The surface covered by this binder combined a largely nonpolar helical patch with a rim rich in arginine and lysine. It belongs to the bacterial small ribosomal subunit protein uS9, and the 63-residue minibinder met it with a loop and its second helix. All structures and binding outcomes here were predicted by computer, and none was measured.

Target sequence: MSTTAIEYYGTGKRKTAVARVHLRPGTGEMTLNEKTLDEFFGGHEALKMLVKQPFSVTETNEKFDILATLHGGGVAAQAGALRHGISRALCVFNLELRGKLKKAGFLTRDARAKERKKYGQKGARRRFQETRGRKAPGPPQGPRG

Starting binder: PPPPTPADKAEIARLLELIKPLWRPGRPFDEKLFKGFNVADVREYLEMLEDAKAMREAEEAQQ

Predicted complex (target, then binder):
């Protein structure tokens, strides 16, 4: 038997959680650490929705079966890692889906968008951009503020 | 698992209020979706929503 020429692989991470995701054409069945979606996440309905989000934004609901192994972190972080891995595997399936997944925020490796710059010392050329609020207490809100 | 304490219920309610404005799953927010979550799980969910929002904003800012 061929080695499953129709399988798309992606690894996802969230904090210490890692998900290794295998997508193959199918009917939307999920196997997570040898359990179904319902068995793995139990009654955590929001997490079940979260892991399906990549399929919703790409309009590929129920077109793939998912086989994943998850480890590390807690159940919520594992759901985040799974979502990330599914999103990356979908990009392997069809690179044109990447735009939708990026706009939804599902393709990020972490919140530090600029870690590849690894210094922030070049923080773009806006290092002298003086902002009035400079740093509001708590999260800065809105582009102006 | 033991039932949530009054303090846990209050903290979950507070966290859900922070989740509402970030809610984007394509359907209305519904507290029932968080039935069974402990405080740590709700907090992590909020962080995931905040991280996704930050990634979308960073993507736009790189233009």
């Amino acid at each position: 038997m061929s080695t499953t020429a129709i399988e798309y692989y992606g690894t996802g991470k969230r904090k210490t959680a890692v998900a290794r995701v295998h997508l193959r054409p199918g009917t939307g069945e999920m196997t997570l650490n040898e359990k179904t979606l319902d068995e793995f996440f139990g009654g955590h309905e929001a997490l079940k929705m979260l892991v399906k989000q990549p399929f919703s934004v790409t309009e590929t609901n129920e077109k793939f079966d998912i086989l994943a192994t998850l480890h590390g972190g807690g159940v919520a972080a594992q759901a985040g890692a799974l979502r990330h891995g599914i999103s990356r595997a979908l990009c392997v399936f069809n690179l044109e889906l990447r735009g939708k997944l990026k706009k939804a925020g599902f393709l990020t490796r972490d919140a530090r968008a600029k870690e590849r710059k690894k210094y922030g010392q070049k923080g773009a050329r806006r290092r002298f951009q003086e902002t009035r609020g400079r740093k509001a207490p708590g999260p800065p809100q809105g582009p102006r503020g | 698992p033991p039932p949530p304490t009054p303090a846990d219920k209050a903290e979950i309610a507070r966290l859900l209020e922070l989740i509402k404005p970030l809610w984007r799953p394509g359907r209305p927010f519904d507290e029932k979706l968080f039935k069974g979550f402990n405080v740590a799980d709700v907090r992590e969910y909020l962080e995931m929503l905040e991280d996704a929002k930050a990634m979308r904003e960073a993507e736009e800012a790189q233009q």

At the start, the binder's loop lay over target H44, A46, L47 and M49. Its second helix presented acidic side chains to target R14 and K15, then ran on toward target K102. Each mutant was made from the running best, initially this starting design, and every mutation was in the binder.

## Mutant 1: L33Y/M48I

Loop residue L33 touched target A46 and M49, sharing a backbone hydrogen bond with A46, while helix residue M48 lay against target R14, L50 and A76. Carrying L33Y/M48I, the binder was predicted to bind less well than the running best. It adopted a different pose, with I48 against target R88 and C91 and Y33 grazing L95 and E96. Relocation may explain the loss.

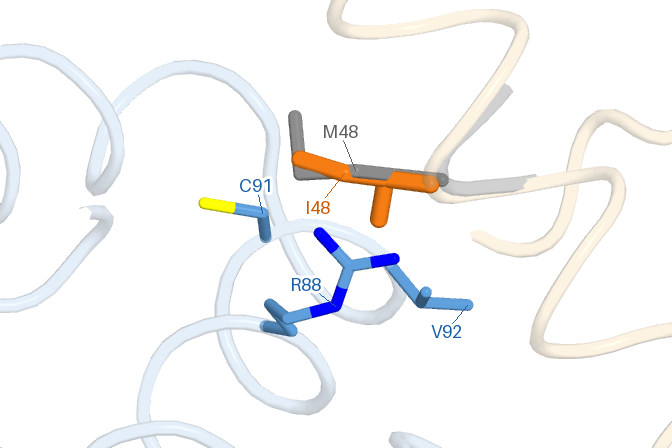
M48I near target R88, C91 and V92, with the old binder overlaid on the new pose, the old side chain gray, the new one orange and target residues blue. These views use one predicted model apiece and draw its polar contacts as dashes; some don't hold up in repeat predictions, and the text doesn't count them.

## Mutant 2: L33Y/E44D

The same loop mutation came with a shortening of helix residue E44, which formed salt bridges with target R14 and K15. For L33Y/E44D, predicted binding deteriorated. D44 kept both bridges and hydrogen-bonded to the backbone of target A77, and Y33 added contact with target E45. Binder Y45 lost its hydrogen bond to target A46, but these contacts offered no clear explanation.

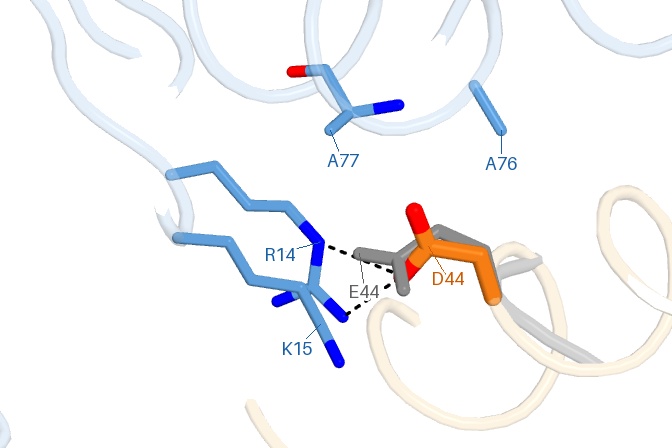
E44D with target R14, K15, A76 and A77.

## Mutant 3: L33F/M55I

L33 rested on target A46 and M49, and M55, far along the helix, on target G105, T108 and D110. L33F/M55I seemed to diminish predicted affinity sharply. The binder could not be placed reliably. A β-branched isoleucine may suit this helical position poorly, though its effect was not isolated.

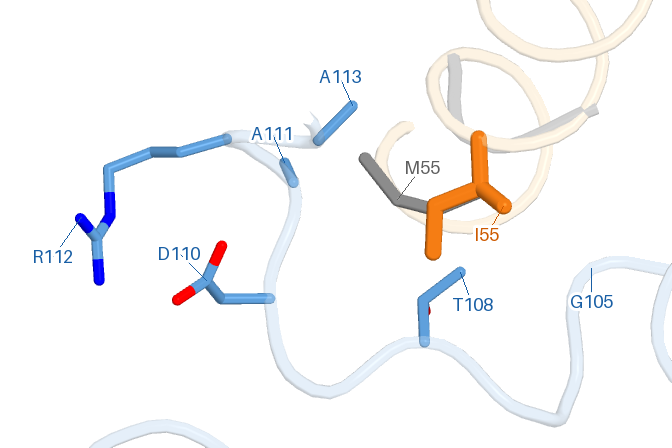
M55I overlaid on the earlier pose, near target G105, T108 and D110.

## Mutant 4: F34I/M48L/M55N

Loop residue F34 touched target A46, while the two methionines covered the areas around target R14 and G105. With F34I/M48L/M55N, the binder was severely impaired in modelled binding. No dependable pose emerged. Reshaping three nonpolar contacts at once, and making one polar, may have removed too much complementary surface.

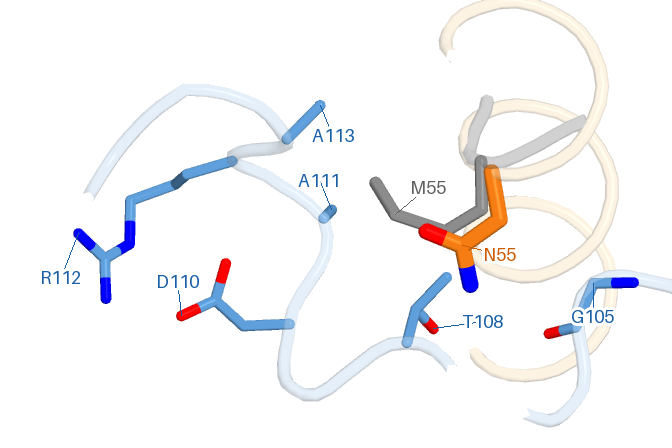
M55N superimposed on the earlier pose, beside target G105, T108 and D110.

## Mutant 5: L33Y/K35R/Y45F

L33 sat on target A46 and M49, and nearby K35 brushed target G43. Helix residue Y45 contacted target A46, L47 and L50 and hydrogen-bonded to the A46 backbone. For L33Y/K35R/Y45F, predicted binding improved, making this the running best.

Y33 kept the leucine's contacts and added target E45, R35 stayed peripheral, and F45 kept the ring contacts without the hydrogen bond. Phenylalanine may suit this nonpolar patch because it has no hydroxyl to bury. L33Y had also appeared in two losing mutants, so its companions probably mattered.

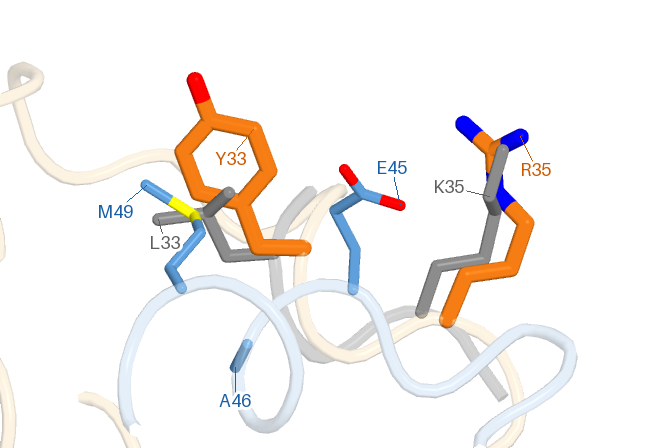
L33Y and K35R with target E45, A46 and M49.

## Mutant 6: G26P/D41E

Loop residue G26 had no lasting target contact, while helix residue D41 hydrogen-bonded to target H44 and touched A76. G26P/D41E appeared to enhance predicted affinity, and both mutations were carried forward. The longer E41 kept those interactions and also lay against target H44 and V75. P26 made no lasting contact but may have stiffened the loop, so either mutation could have contributed.

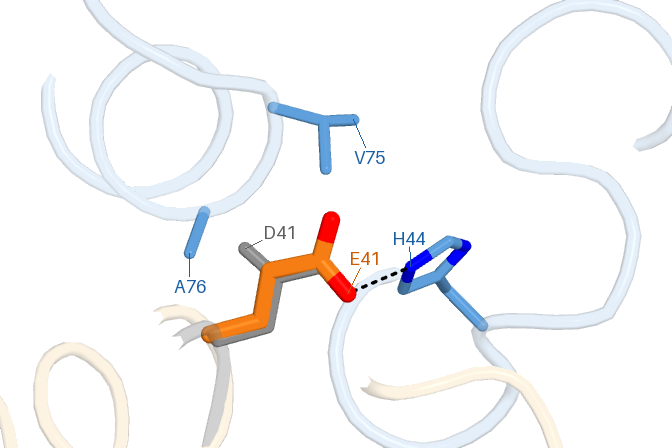
D41E with target H44, V75 and A76.

## Mutant 7: E41S/R56G

E41 engaged target H44, V75 and A76, and R56, late in the helix, leaned on target K103 and A104. Carrying E41S/R56G, the binder was expected to bind more weakly. Both small replacements only skimmed the target, and the H44 hydrogen bond disappeared. New contacts from binder A52 to target G105 and F106 apparently did not compensate, and glycine may also have loosened the helix.

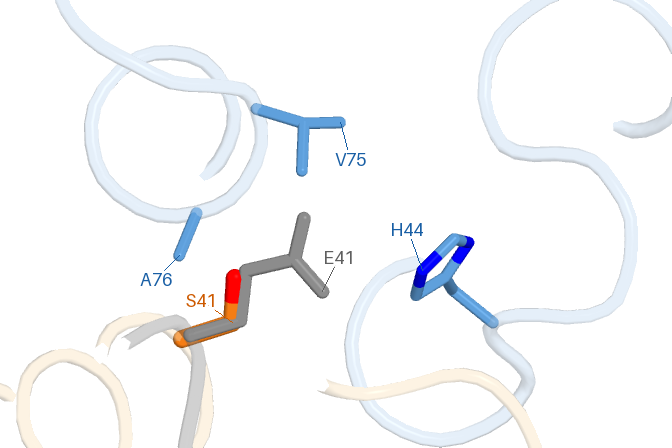
E41S with target H44, V75 and A76.

## Mutant 8: M48I/M55L

M48 touched target R14, L50 and A76, and M55 touched target G105 and T108. For M48I/M55L, computed binding improved, giving a new running best. I48 retained only R14, and L55 kept both partners. Elsewhere, binder W23 gained target A46 and binder A52 gained target G105. Side chains less flexible than methionine may have seated the binder better, though neither mutation was tested alone.

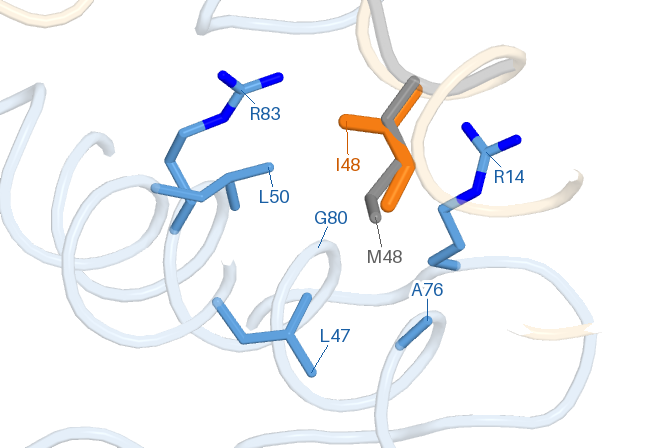
M48I with target R14, L50, A76 and their neighbours.

## Mutant 9: Y33V/L55F

Y33 covered target E45, A46 and M49, and L55 met target G105 and T108. Y33V/L55F seemed to lower modelled affinity. Both replacements kept their partners, and binder I48 gained target L50. However, binder W23 left target A46, and the backbone of binder G36 lost its hydrogen bond to target H44, suggesting a less snug loop.

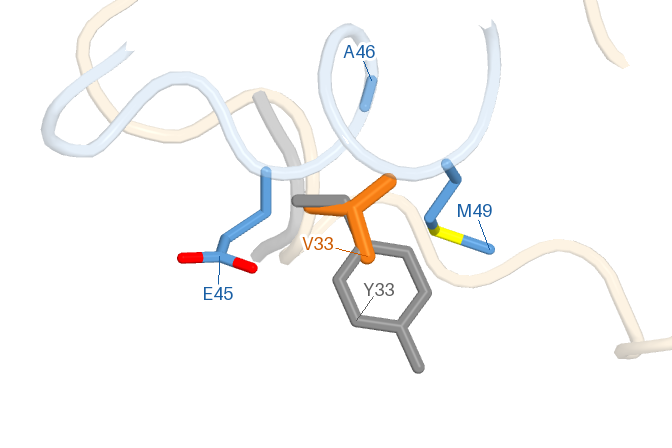
Y33V with target E45, A46 and M49.

## Mutant 10: P25G/R27P

In the loop, P25 grazed target M49 and Q53, and R27 rested on M49. Carrying P25G/R27P, the binder was essentially unchanged in predicted binding, and the running best stood. The pose shifted, G25 made no lasting contact and binder W23 left target A46. P27 still met M49, so that contact probably did not need arginine's charge.

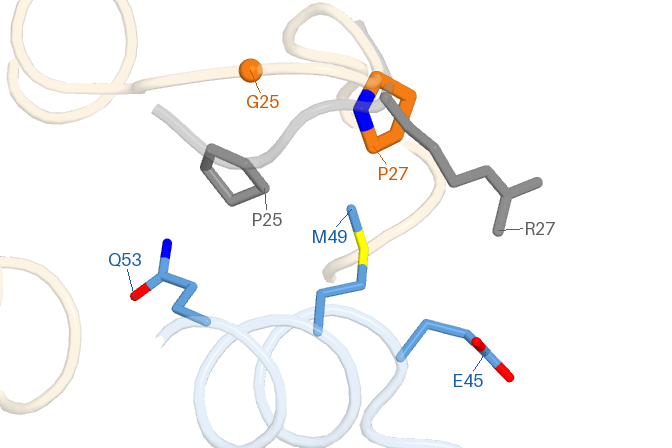
R27P and P25G with target E45, M49 and Q53.

## Mutant 11: P25N/P26E

P25 lightly touched target M49 and Q53, as P26 did target S56. For P25N/P26E, predicted binding stayed about level, and neither mutation was kept. E26 hydrogen-bonded to S56, the backbone of binder R24 bonded to Q53, and binder R27 formed a salt bridge with target E45, while binder W23 left target A46. Polar contacts at this edge may only repay the cost of displacing water.

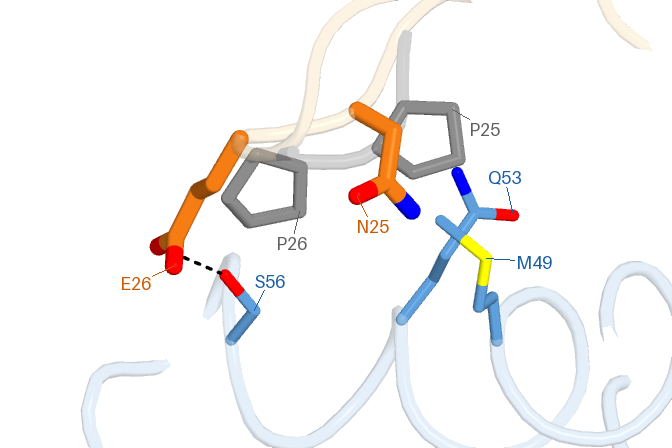
P25N and P26E with target M49, Q53 and S56.

## Mutant 12: F34I/G36Q/E41F

F34 touched target A46, while the G36 backbone and E41 both hydrogen-bonded to target H44. F34I/G36Q/E41F appeared to reduce computed affinity greatly. The pose was too uncertain to read. Phenylalanine cannot replace glutamate's hydrogen bonding, and the other mutations may have disturbed the loop's shape.

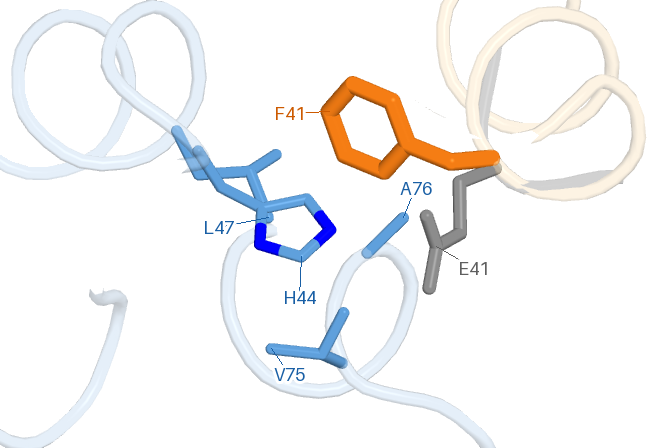
E41F overlaid on the earlier pose, with target H44, L47, V75 and A76.

## Mutant 13: W23I/F34V/E44Q

W23 lay on target A46 and M49, F34 also met A46, and E44 paired with target R14 and K15. Bearing W23I/F34V/E44Q, the binder was predicted to bind far less well. No trustworthy placement was found. Losing two aromatic rings and a charge plausibly undermined both the loop and the helix contacts.

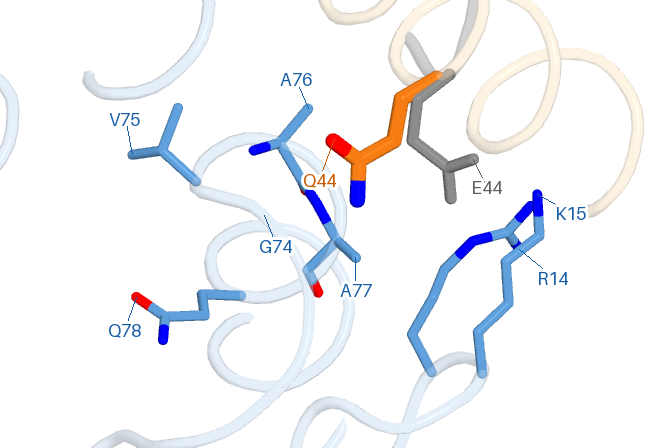
E44Q placed on the earlier pose, near target R14, K15, A76 and A77.

## Mutant 14: G36L/E44R/F45M

G36 bonded to target H44, E44 bridged target R14 and K15, and F45 covered target A46, L47 and L50. For G36L/E44R/F45M, modelled binding deteriorated steeply. The binder's position was unresolved. An arginine facing two basic residues would probably be repelled, although losing the glycine or the ring could have mattered as much.

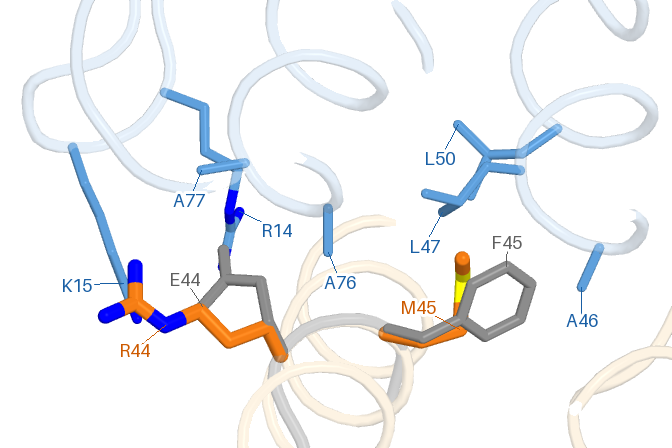
E44R and F45M overlaid on the earlier pose, near target R14, K15, A46, L47 and L50.

## Mutant 15: R27F/R56F

R27 touched target M49, and R56 touched target K103 and A104. R27F/R56F seemed to diminish predicted affinity markedly. F27 kept M49 and F56 kept only K103, while binder W23 lost target A46 and binder I48 gained target L50. These modest changes did not explain so large a drop.

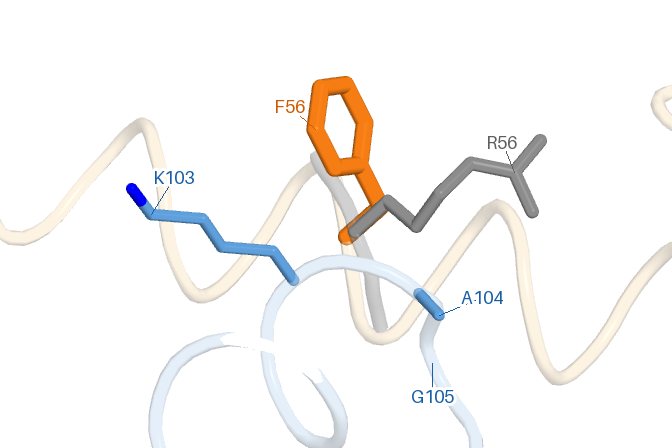
R56F with target K103, A104 and G105.

## Mutant 16: E44D/A52I

E44 paired with target R14 and K15, and the small helix residue A52 sat against target G105. Carrying E44D/A52I, the binder was heavily impaired in computed binding. D44 lost both salt bridges and merely brushed target A76, I52 reached target R83 and F106, and binder R56 left target K103. Although binder G36 and I48 gained contacts, the bulkier isoleucine may have levered the helix out of place.

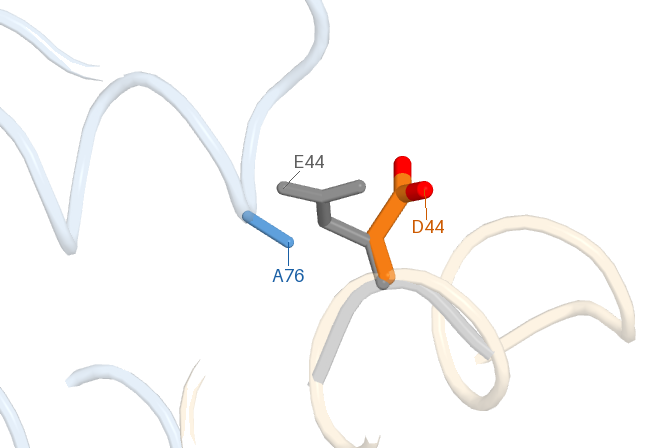
E44D beside target A76, with the old binder overlaid on the new pose.

## Mutant 17: R27E/E41N

R27 lay on target M49, while E41 hydrogen-bonded to target H44 and touched V75. For R27E/E41N, predicted binding remained much the same, leaving the running best in place. E27 still met M49, N41 touched only target A76, and binder W23 and G36 lost their respective links to target A46 and H44. Neither original charge seemed essential.

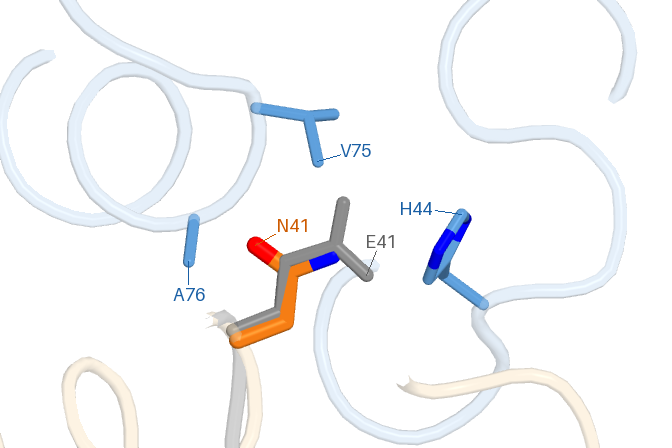
E41N with target H44, V75 and A76.

## Mutant 18: P25G/R35K/E41D

P25 skimmed target M49 and Q53, R35 had no consistent partner, and E41 engaged target H44 and V75. P25G/R35K/E41D seemed to leave predicted affinity intact, and was not adopted. The new residues made glancing contacts at most, and binder W23 and G36 lost the same links again. Since two mutations restored starting residues, the earlier gains may have owed little to K35R or D41E.

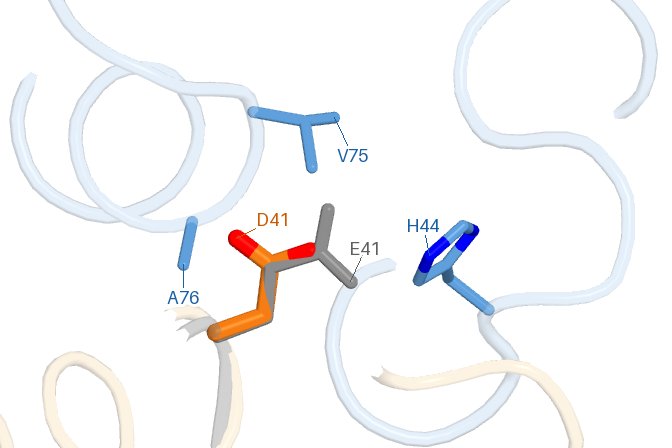
E41D with target H44, V75 and A76.

## Mutant 19: P25E/E44D

P25 sat at the fringe of target M49 and Q53, and E44 bridged target R14 and K15. With P25E/E44D, the binder was about equal in modelled binding to the running best, which was retained. D44 kept only target A76, and binder W23 left target A46. However, E25 lay against M49 and hydrogen-bonded to Q53, and binder R27 formed a salt bridge with target E45. These gains may have offset the lost bridges.

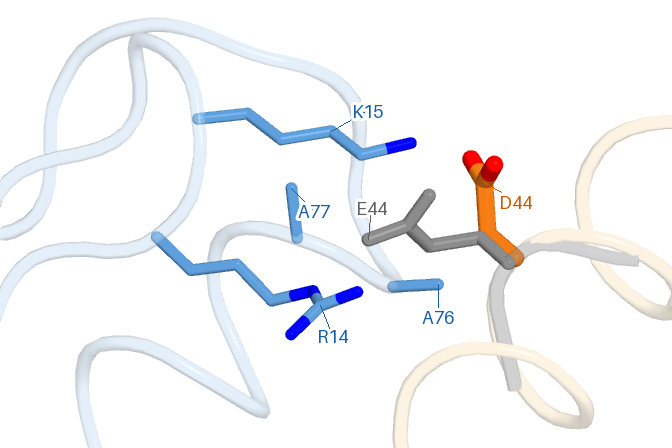
E44D with target R14, K15, A76 and A77.

## The resulting design

Mutant 8 was the best overall. It carried G26P/L33Y/K35R/D41E/Y45F/M48I/M55L and was predicted to bind far better than the start, with a confidently modelled interface.

Final binder: PPPPTPADKAEIARLLELIKPLWRPPRPFDEKYFRGFNVAEVREFLEILEDAKALREAEEAQQ

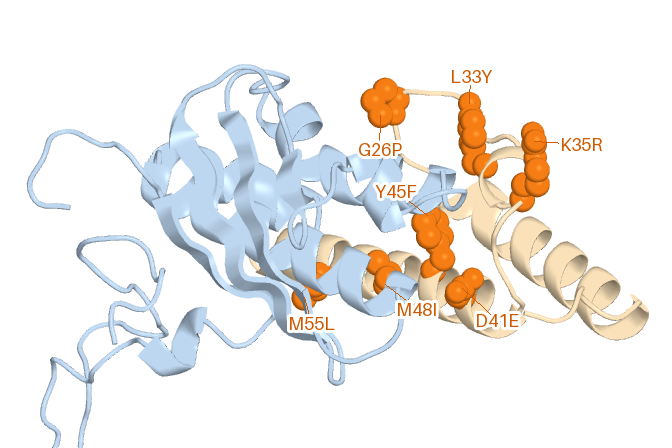
The whole final complex, with the target pale blue, the binder pale orange and side chains that differ from the start as orange spheres.

The predictions favored aromatic cover for the patch around target A46, L47, M49 and L50, supplied by binder W23, Y33, F34, F37 and F45. They also favored acids facing target R14 and K15, at binder E44, E47 and D51, with glutamate at 44 holding its salt bridges more reliably than aspartate. Along the helix, the preferred combination was aliphatic I48 and L55 with a small A52 against target G105, followed by R56 and E59 beside target K102 to A104. Binder positions 25, 26, 27, 35 and 41 accepted some substitutions without gain.

The predictions argued against shrinking binder F34 or replacing G36, since every such mutant lost a reliable pose. They also disfavored mutants that removed or reversed the charge at 44, added bulk at 52, or put glycine or phenylalanine at 56. All these lessons came from combined mutations, and context mattered: L33Y/M48I lowered predicted binding in the starting design, yet both mutations belonged to the best one.